# Designing an antibody Fv against a FeoA-like domain

The target is a ferrous iron transporter FeoA-like domain-containing protein from the FCB group.

Target sequence: MERVNLTMMKSGDRGTVTEINGGQRVKARLGALGIRPGAKITKKSSQLLRGPVTIGMGNTQAAIGFGMAKKIIVDLEQ

Starting Fv, with each chain numbered sequentially: VH: EVQLVESGGGLIQPGGSLRLSCAASGFTFSSYDMSWVRQAPGKGLEWVSVILDNGETGYADSVKGRFTISRDNSKNTLYLQMSSLRAEDTAVYYCARDESVNMDYWGQGTMVTVSS VL: DIQMTQSPFTLSASVGDRVTITCRASQSILLDLNWYQQKPGKAPKLLIYAADNLESGVPSRFSGSESGTDFTLTISSLQPEDFATYYCQQTFTGKYTFGQGTKVEIK

The predicted pose of the binder on its target:
């Protein structure tokens, strides 16, 4: 099992969010999108160089800016 | 202490070429993304180019195809090769350390003047 | 591309004044916005990252906030060294976009 930040995931990778590195506003804003410790996510698509990362969470999708994506720590599934 | 020192600016005619250098010290250069940002006299900041720690590059549309960013990690040096220069490229060019999208340290800038 | 619109372009104020500068993004950028200060003849200096986090060494009179796509830099009590030009920068995409700048001048 490998811990990475969201920007290190490849398209199609699945994982579970384990940690969000940031203050309460970062956690609250990501939480409003469903991104919180324990959330199961899938990296959906390739982005432009340092562009937004698109992830899937069940039936929903979210686009996360590159800077915030580096703050989201994920345990990768095999 | 983090230091970034640009050099290579000067006066050049339109259509000319110039290479800027940025000497880095005080940090592990190979571990950081690096950017060039320019500022025309009396104007605001304009991002020009980035090179990631893994060597991938990005460019503003205004310079794409004319400018090439590169780095030499063994020399702790960032480069900007500029070609087909135009009057609108006249600016102070800053190099900046790009820590996870935060440009936390900047050099003093080097002036490029493109004039007939 | 994401456009960043700063207002006002120029602001006149006295030492001790509360100063606010606004930056509006053309689309949602979550909290991915930085503020920079630039004094004449000097390189920009990072003040605030991720909308409201002060960079190390930045005085506490500086603060940032957001509401939707509107971001605000506030100086609670303007000091002589704060007369400068301020820039916002979106960091949501890799093609960084700066606002036009706000010059804070002595009244």

All structures and changes in binding described here come from computation, not measurement.

## CDR-L1 and the heavy-chain loops

Trial 1. What does light L31V, in CDR-L1, do to the starting design?

Result: Predicted binding is about the same. Light L31 lies against R25, V26 and R29 on a target helix. The shorter valine keeps R29 and trades the others for M68, which light L30 stops touching. Either aliphatic side chain seems to serve, and the starting design remains the incumbent.

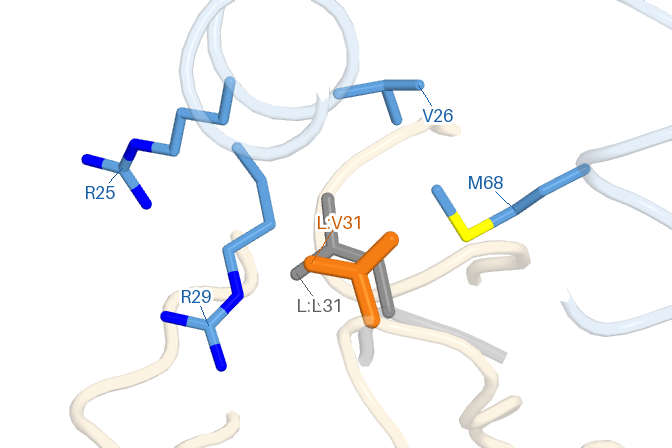
Light L31V near target R25, V26, R29 and M68; in close-ups, the old side chain is gray, the new one orange and target residues blue. Dashes in these pictures mark polar contacts in a single prediction; the text counts only contacts that most of the models share.

Trial 2. How do heavy L52W in CDR-H2 and heavy V101E in CDR-H3 fare together?

Result: Predicted binding is much weaker. In the incumbent, heavy L52 rests against target L49 and R50, and heavy V101 against target F66. The variant cannot be placed reliably, so its contacts are unknown. Tryptophan may crowd the target loop, or glutamate may put a charge on a greasy surface.

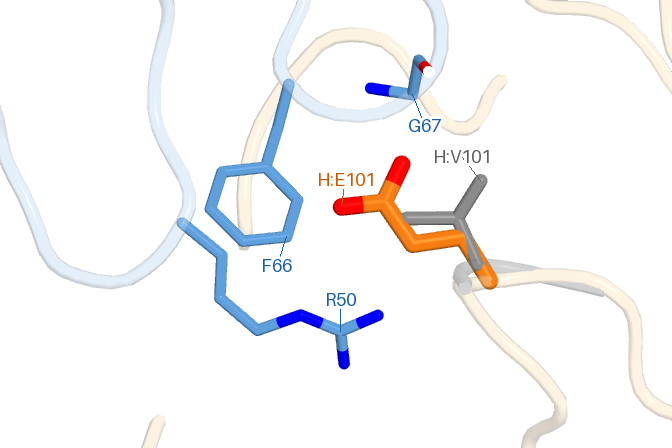
Heavy V101E near target R50, F66 and G67, with the variant overlaid on the earlier design's pose.

Trial 3. What happens with heavy D53P, in CDR-H2?

Result: Predicted binding is stronger, and this becomes the incumbent. The aspartate has no consistent contact with the target, the proline only grazes target R50, and light T93 loses touch with target P52. Those contacts do not explain the gain. Proline restricts the backbone, so it may hold CDR-H2 in a useful shape.

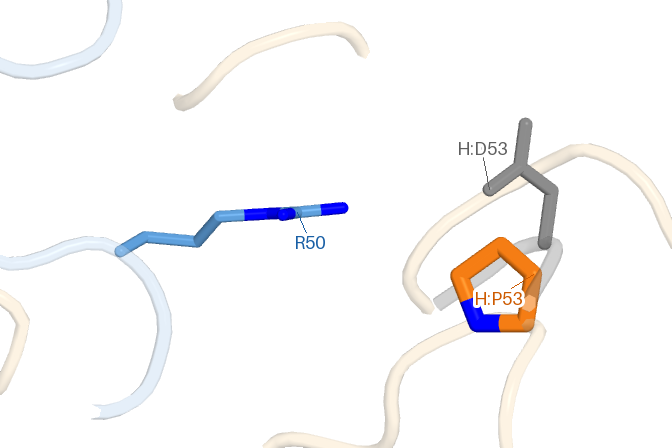
Heavy D53P beside target R50.

Trial 4. How does light L30W, in CDR-L1, compare?

Result: The substitution makes predicted binding far weaker. Light L30 now sits in a hydrophobic patch formed by target L33, I64 and M68. Tryptophan keeps target L33, meets R29 and hydrogen-bonds to the A63 backbone, but gives up I64 and M68. Heavy V101 also leaves target F66, and light F92 leaves A63. The big ring probably fits the patch poorly and unsettles the surrounding packing.

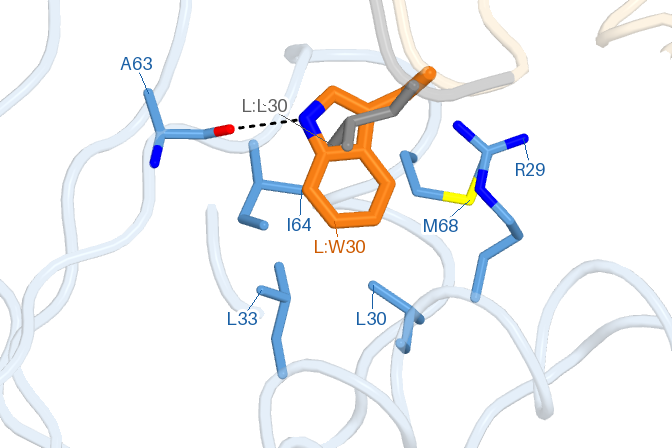
Light L30W among target R29, L30, L33, A63, I64 and M68.

## The target's R50 loop and helical face

Trial 5. What comes of pairing heavy D33S in CDR-H1 with heavy L52Q in CDR-H2?

Result: The pair is predicted to bind much more weakly. Heavy D33's salt bridge to target R50 gives way to a hydrogen bond from serine, while the glutamine keeps R50 but loses L49. Heavy D98 picks up a salt bridge to R50, but light L30 slips off target L33 and I64. Both the missing charge and the more polar position 52 are plausible causes.

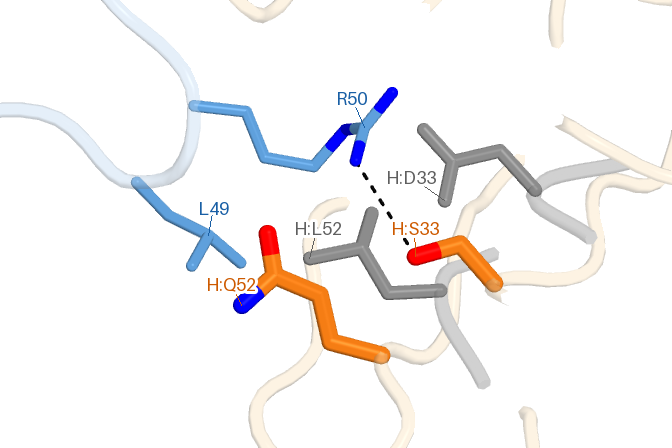
Heavy L52Q and heavy D33S beside target L49 and R50.

Trial 6. How does the design respond to heavy G58I in CDR-H2 with light L30V in CDR-L1?

Result: Predicted binding comes out far weaker. Heavy G58 only skims target L49, whereas isoleucine presses against R50. The valine at light 30 merely brushes target R29 and M68, leaving the rest of leucine's patch uncovered. The Fv settles differently, and heavy L52 loses target L49. Added bulk at one site or shorter reach at the other could be responsible.

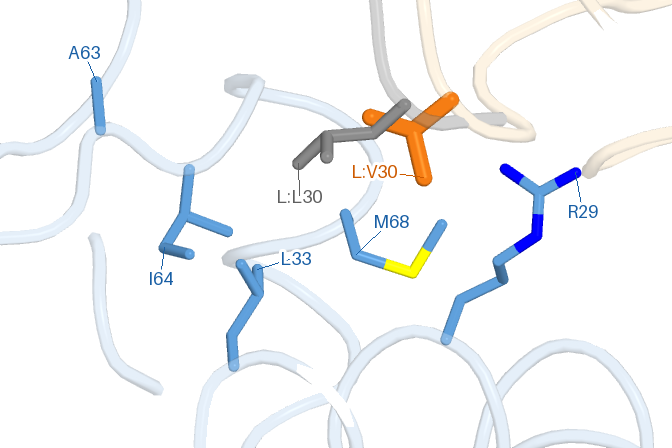
Light L30V near target R29, L33, A63, I64 and M68.

Trial 7. What is the effect of heavy V101T, in CDR-H3?

Result: Much weaker binding is predicted. Threonine still meets target F66 and adds G67, but the whole Fv moves. Heavy L52 loses target L49, light L30 loses target L33, and a hydrogen bond from heavy S100 to target K70 disappears. Threonine is nearly valine's shape, with a hydroxyl replacing a methyl, which suggests that the site beside F66 prefers a nonpolar partner.

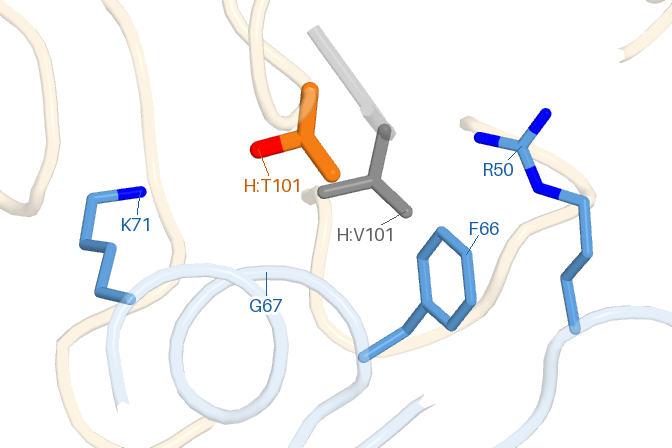
Heavy V101T with target R50, F66, G67 and K71.

Trial 8. Does light D32N, in CDR-L1, change anything?

Result: Predicted binding becomes far weaker. Light D32 lies against target M68, and with asparagine there is no trustworthy model of the complex. The side chains are similar in size, so the carboxylate may matter, although the contact with methionine does not show why.

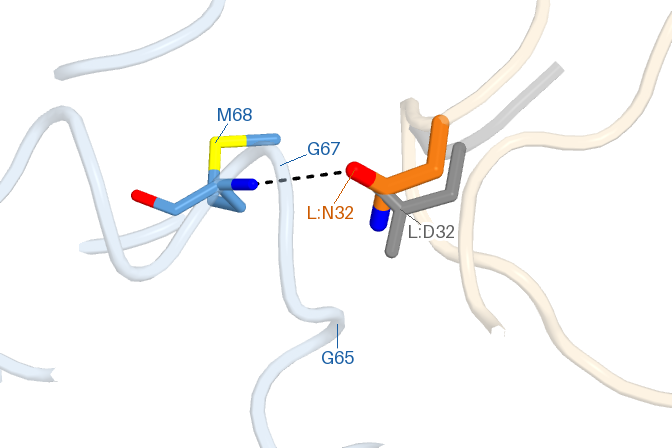
Light D32N near target G65, G67 and M68.

Trial 9. What about heavy G58L in CDR-H2 together with light S28Q in CDR-L1?

Result: This variant has weaker predicted binding. Leucine at heavy 58 leans on target R50, while heavy L52 loses both L49 and R50. Light S28 only just reaches target R29, and glutamine makes no lasting contact. As in trial 6, a large side chain at heavy 58 seems to disturb heavy L52, but neither trial tests it alone.

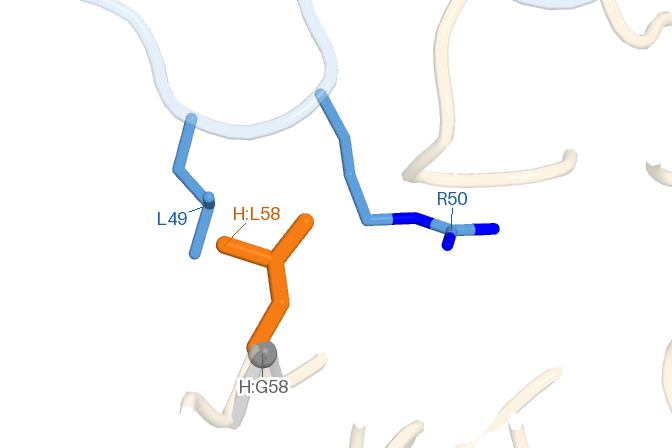
Heavy G58L beside target L49 and R50, with the old binder overlaid on the new pose.

## CDR-H2 and the light-chain loops

Trial 10. How does heavy L52V, in CDR-H2, perform?

Result: Binding is predicted to be stronger, and heavy V52 joins heavy P53 in the incumbent. Valine meets target L49 and R50 just as leucine does, so the contacts alone do not explain the gain. A compact, nonpolar side chain may fit more comfortably against L49 and the aliphatic stem of R50.

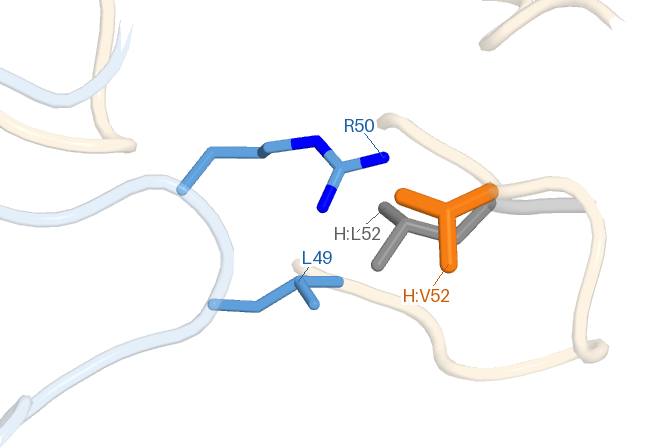
Heavy L52V beside target L49 and R50.

Trial 11. What follows from heavy V52W in CDR-H2 plus light D32P in CDR-L1?

Result: Together they leave predicted binding much weaker. The substitutions replace the valine against target L49 and R50 and the aspartate against target M68, and no dependable binding arrangement emerges. Tryptophan could be too large, as suspected in trial 2, while proline removes a carboxylate and may distort CDR-L1. Their effects cannot be separated.

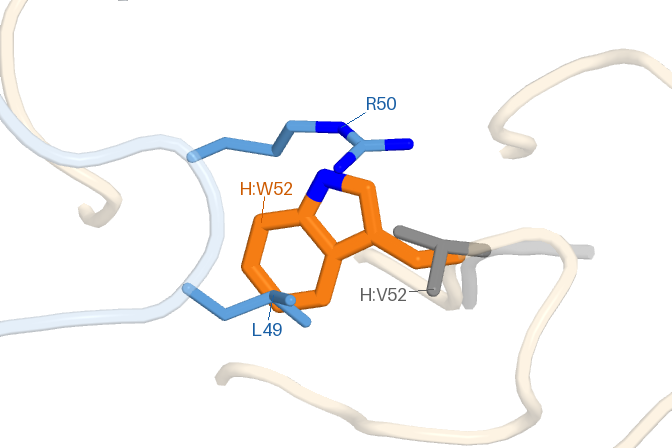
Heavy V52W near target L49 and R50, with the variant overlaid on the earlier design's pose.

Trial 12. Where does light D32L, in CDR-L1, leave the design?

Result: Its predicted binding is far weaker. Leucine keeps aspartate's contact with target M68 and adds G67 and K71, but the Fv is repositioned and heavy V52 comes away from target L49 and R50. A hydrophobic residue looks natural beside methionine, yet the local gain accompanies losses elsewhere. Along with the asparagine and proline variants, this suggests that light D32 helps set the geometry of the interface.

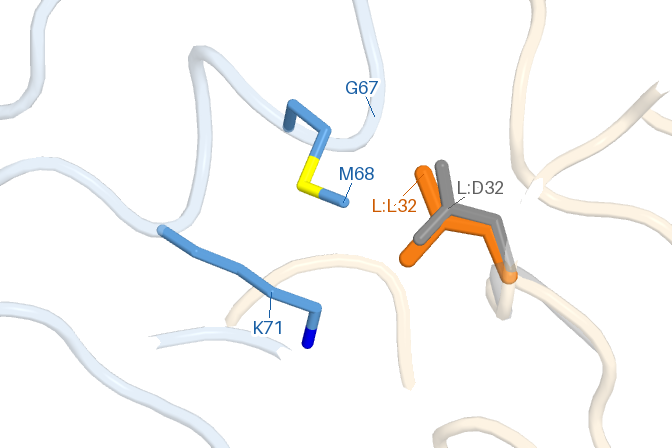
Light D32L with target G67, M68 and K71, the old binder overlaid on the new pose.

Trial 13. What does light L33V, in CDR-L1, do?

Result: Predicted binding is essentially unchanged, and the incumbent stays. Neither leucine nor valine at light 33 makes regular contact with the target. The loop apparently tolerates this conservative substitution.

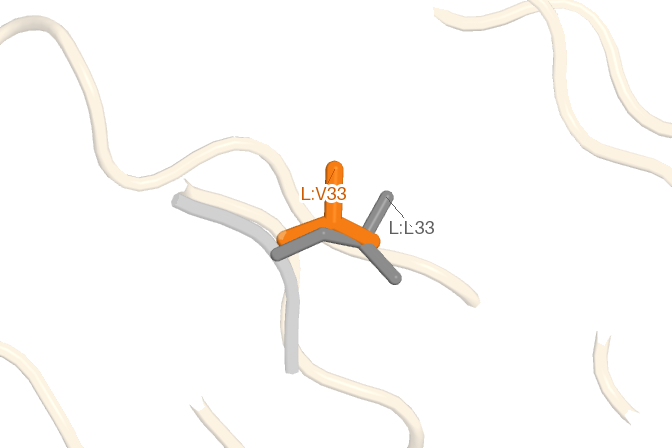
Light L33V, with no target residue close enough to be drawn.

## CDR-L3 and the surrounding loops

Trial 14. How does light K95G, in CDR-L3, turn out?

Result: The prediction is for much weaker binding. Neither lysine nor glycine holds a contact with the target, so the effect appears indirect. Light L30 loses target L33 and light F92 loses I64, although heavy D98 and light Y96 gain polar contacts with target R50. Glycine follows light G94 here, and consecutive glycines may leave CDR-L3 too flexible.

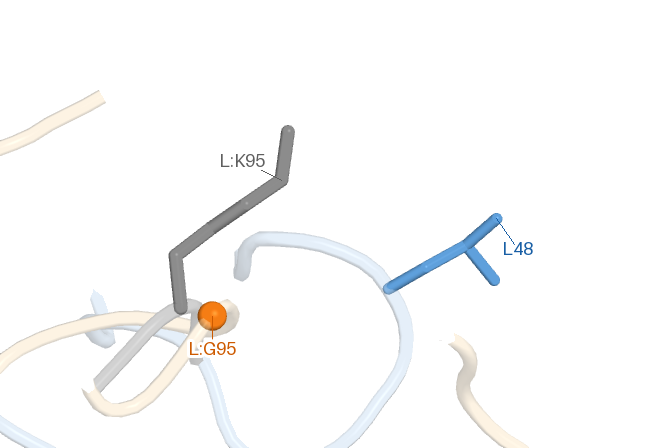
Light K95G near target L48.

Trial 15. What do heavy D98L in CDR-H3 and light A51F in CDR-L2 do in combination?

Result: Predicted binding is stronger, and both substitutions enter the incumbent. Light A51 has no stable target contact, but phenylalanine reaches R25, where a ring can lie against the arginine side chain. Heavy 98 has no persistent contact as either aspartate or leucine.

Elsewhere, heavy V101 adds target G67, and light G94 forms a backbone-to-backbone hydrogen bond with target R50. Heavy S100 lets go of target K70, and light D52 loses its salt bridge to R25, so those interactions seem dispensable in this setting. The new ring is the more visible change, but neither substitution can be credited alone.

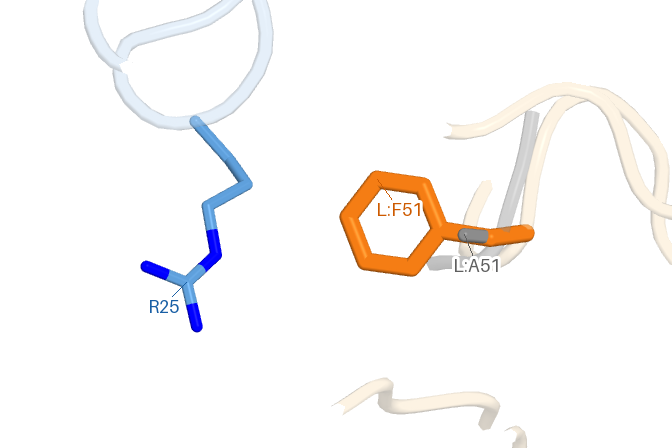
Light A51F beside target R25.

Trial 16. How do heavy V50I in CDR-H2 and light F92L in CDR-L3 compare with the incumbent?

Result: The pair makes predicted binding weaker. Heavy 50 stays at the fringe, skimming target L49 as valine and L49 and R50 as isoleucine. Light F92 spans target P52, A63, I64 and G65, of which leucine retains only P52. Light L30's contacts with target L33 and I64 also go, as does the light G94 hydrogen bond. Losing the broad ring is a likely cause, though it is not tested alone.

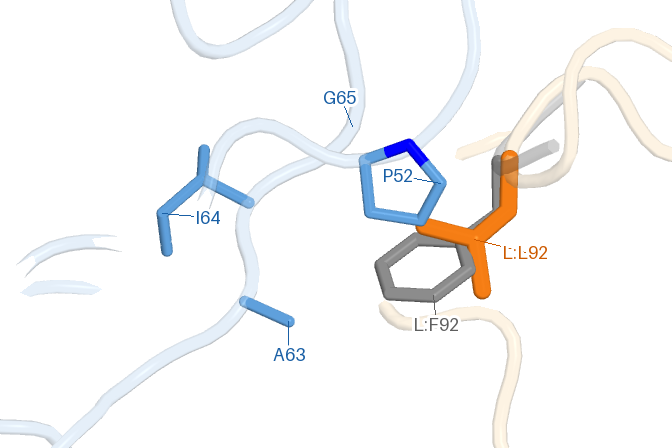
Light F92L with target P52, A63, I64 and G65.

Trial 17. What is the outcome of heavy T57V, in CDR-H2?

Result: There is little change in predicted binding, so the incumbent is kept. Threonine and valine each make only glancing contact with target L49. Exchanging hydroxyl for methyl seems to matter little at this edge of the interface, unlike the reverse exchange at heavy 101.

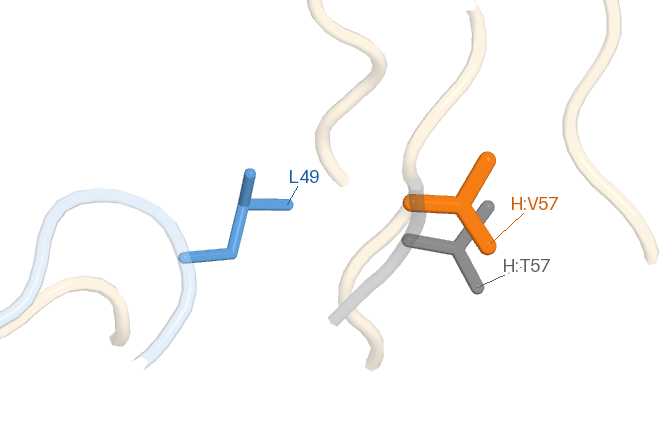
Heavy T57V near target L49.

Trial 18. What happens with light T93D, in CDR-L3?

Result: Predicted binding stays about level, and the substitution is not carried forward. Threonine rests on target P52, whereas aspartate lightly brushes R50, G51 and P52. The new negative charge forms no salt bridge with R50, and the looser contact with P52 appears to cost little.

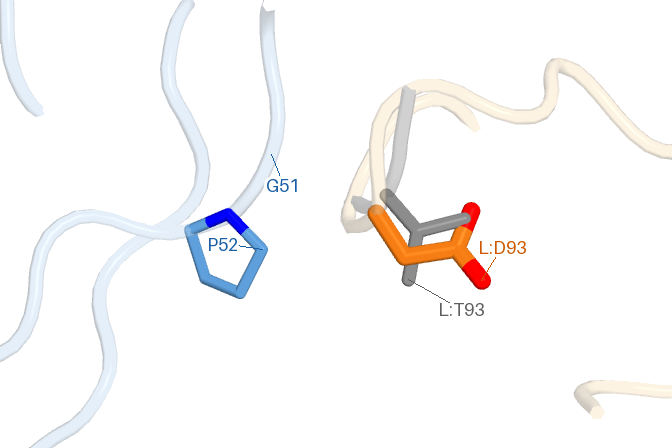
Light T93D near target G51 and P52.

## The whole interface

The best design is the incumbent from trial 15, carrying heavy L52V, D53P and D98L and light A51F. Its predicted binding is much stronger than the starting design's, and its interface is modelled with confidence.

Final sequence: VH: EVQLVESGGGLIQPGGSLRLSCAASGFTFSSYDMSWVRQAPGKGLEWVSVIVPNGETGYADSVKGRFTISRDNSKNTLYLQMSSLRAEDTAVYYCARLESVNMDYWGQGTMVTVSS VL: DIQMTQSPFTLSASVGDRVTITCRASQSILLDLNWYQQKPGKAPKLLIYAFDNLESGVPSRFSGSESGTDFTLTISSLQPEDFATYYCQQTFTGKYTFGQGTKVEIK

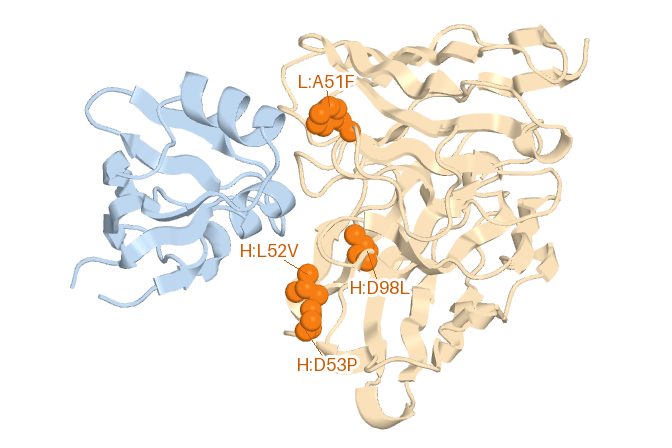
The final complex, with the target pale blue, the binder pale orange and side chains that differ from the start as orange spheres.

The predictions favor a hydrophobic center: leucine at light 30 against target L33, I64 and M68, phenylalanine at light 92 across P52 and A63 to G65, and valine at heavy 101 against F66 and G67. Aspartate is preferred at light 32, for reasons the contacts leave unclear.

At the target's L49 and R50 loop, they favor a compact valine at heavy 52 followed by proline. The best design also has heavy D33 pairing with R50, heavy E56 against L49 and the light G94 backbone bond. On the helix bearing target R25 and R29, it uses an aliphatic residue at light 31, salt bridges from framework residue light E66 and a ring at light 51, which is supported only in combination with heavy L98.

The predictions argue against tryptophan at light 30, a polar residue at heavy 101, glycine at light 95 and the replacements tried for light D32. Less certainly, because the evidence comes from paired substitutions, they disfavor bulk at heavy 52 or 58 and the loss of heavy D33 or light F92. Across these trials, extra local contacts tend not to pay off when packing elsewhere in the interface is lost.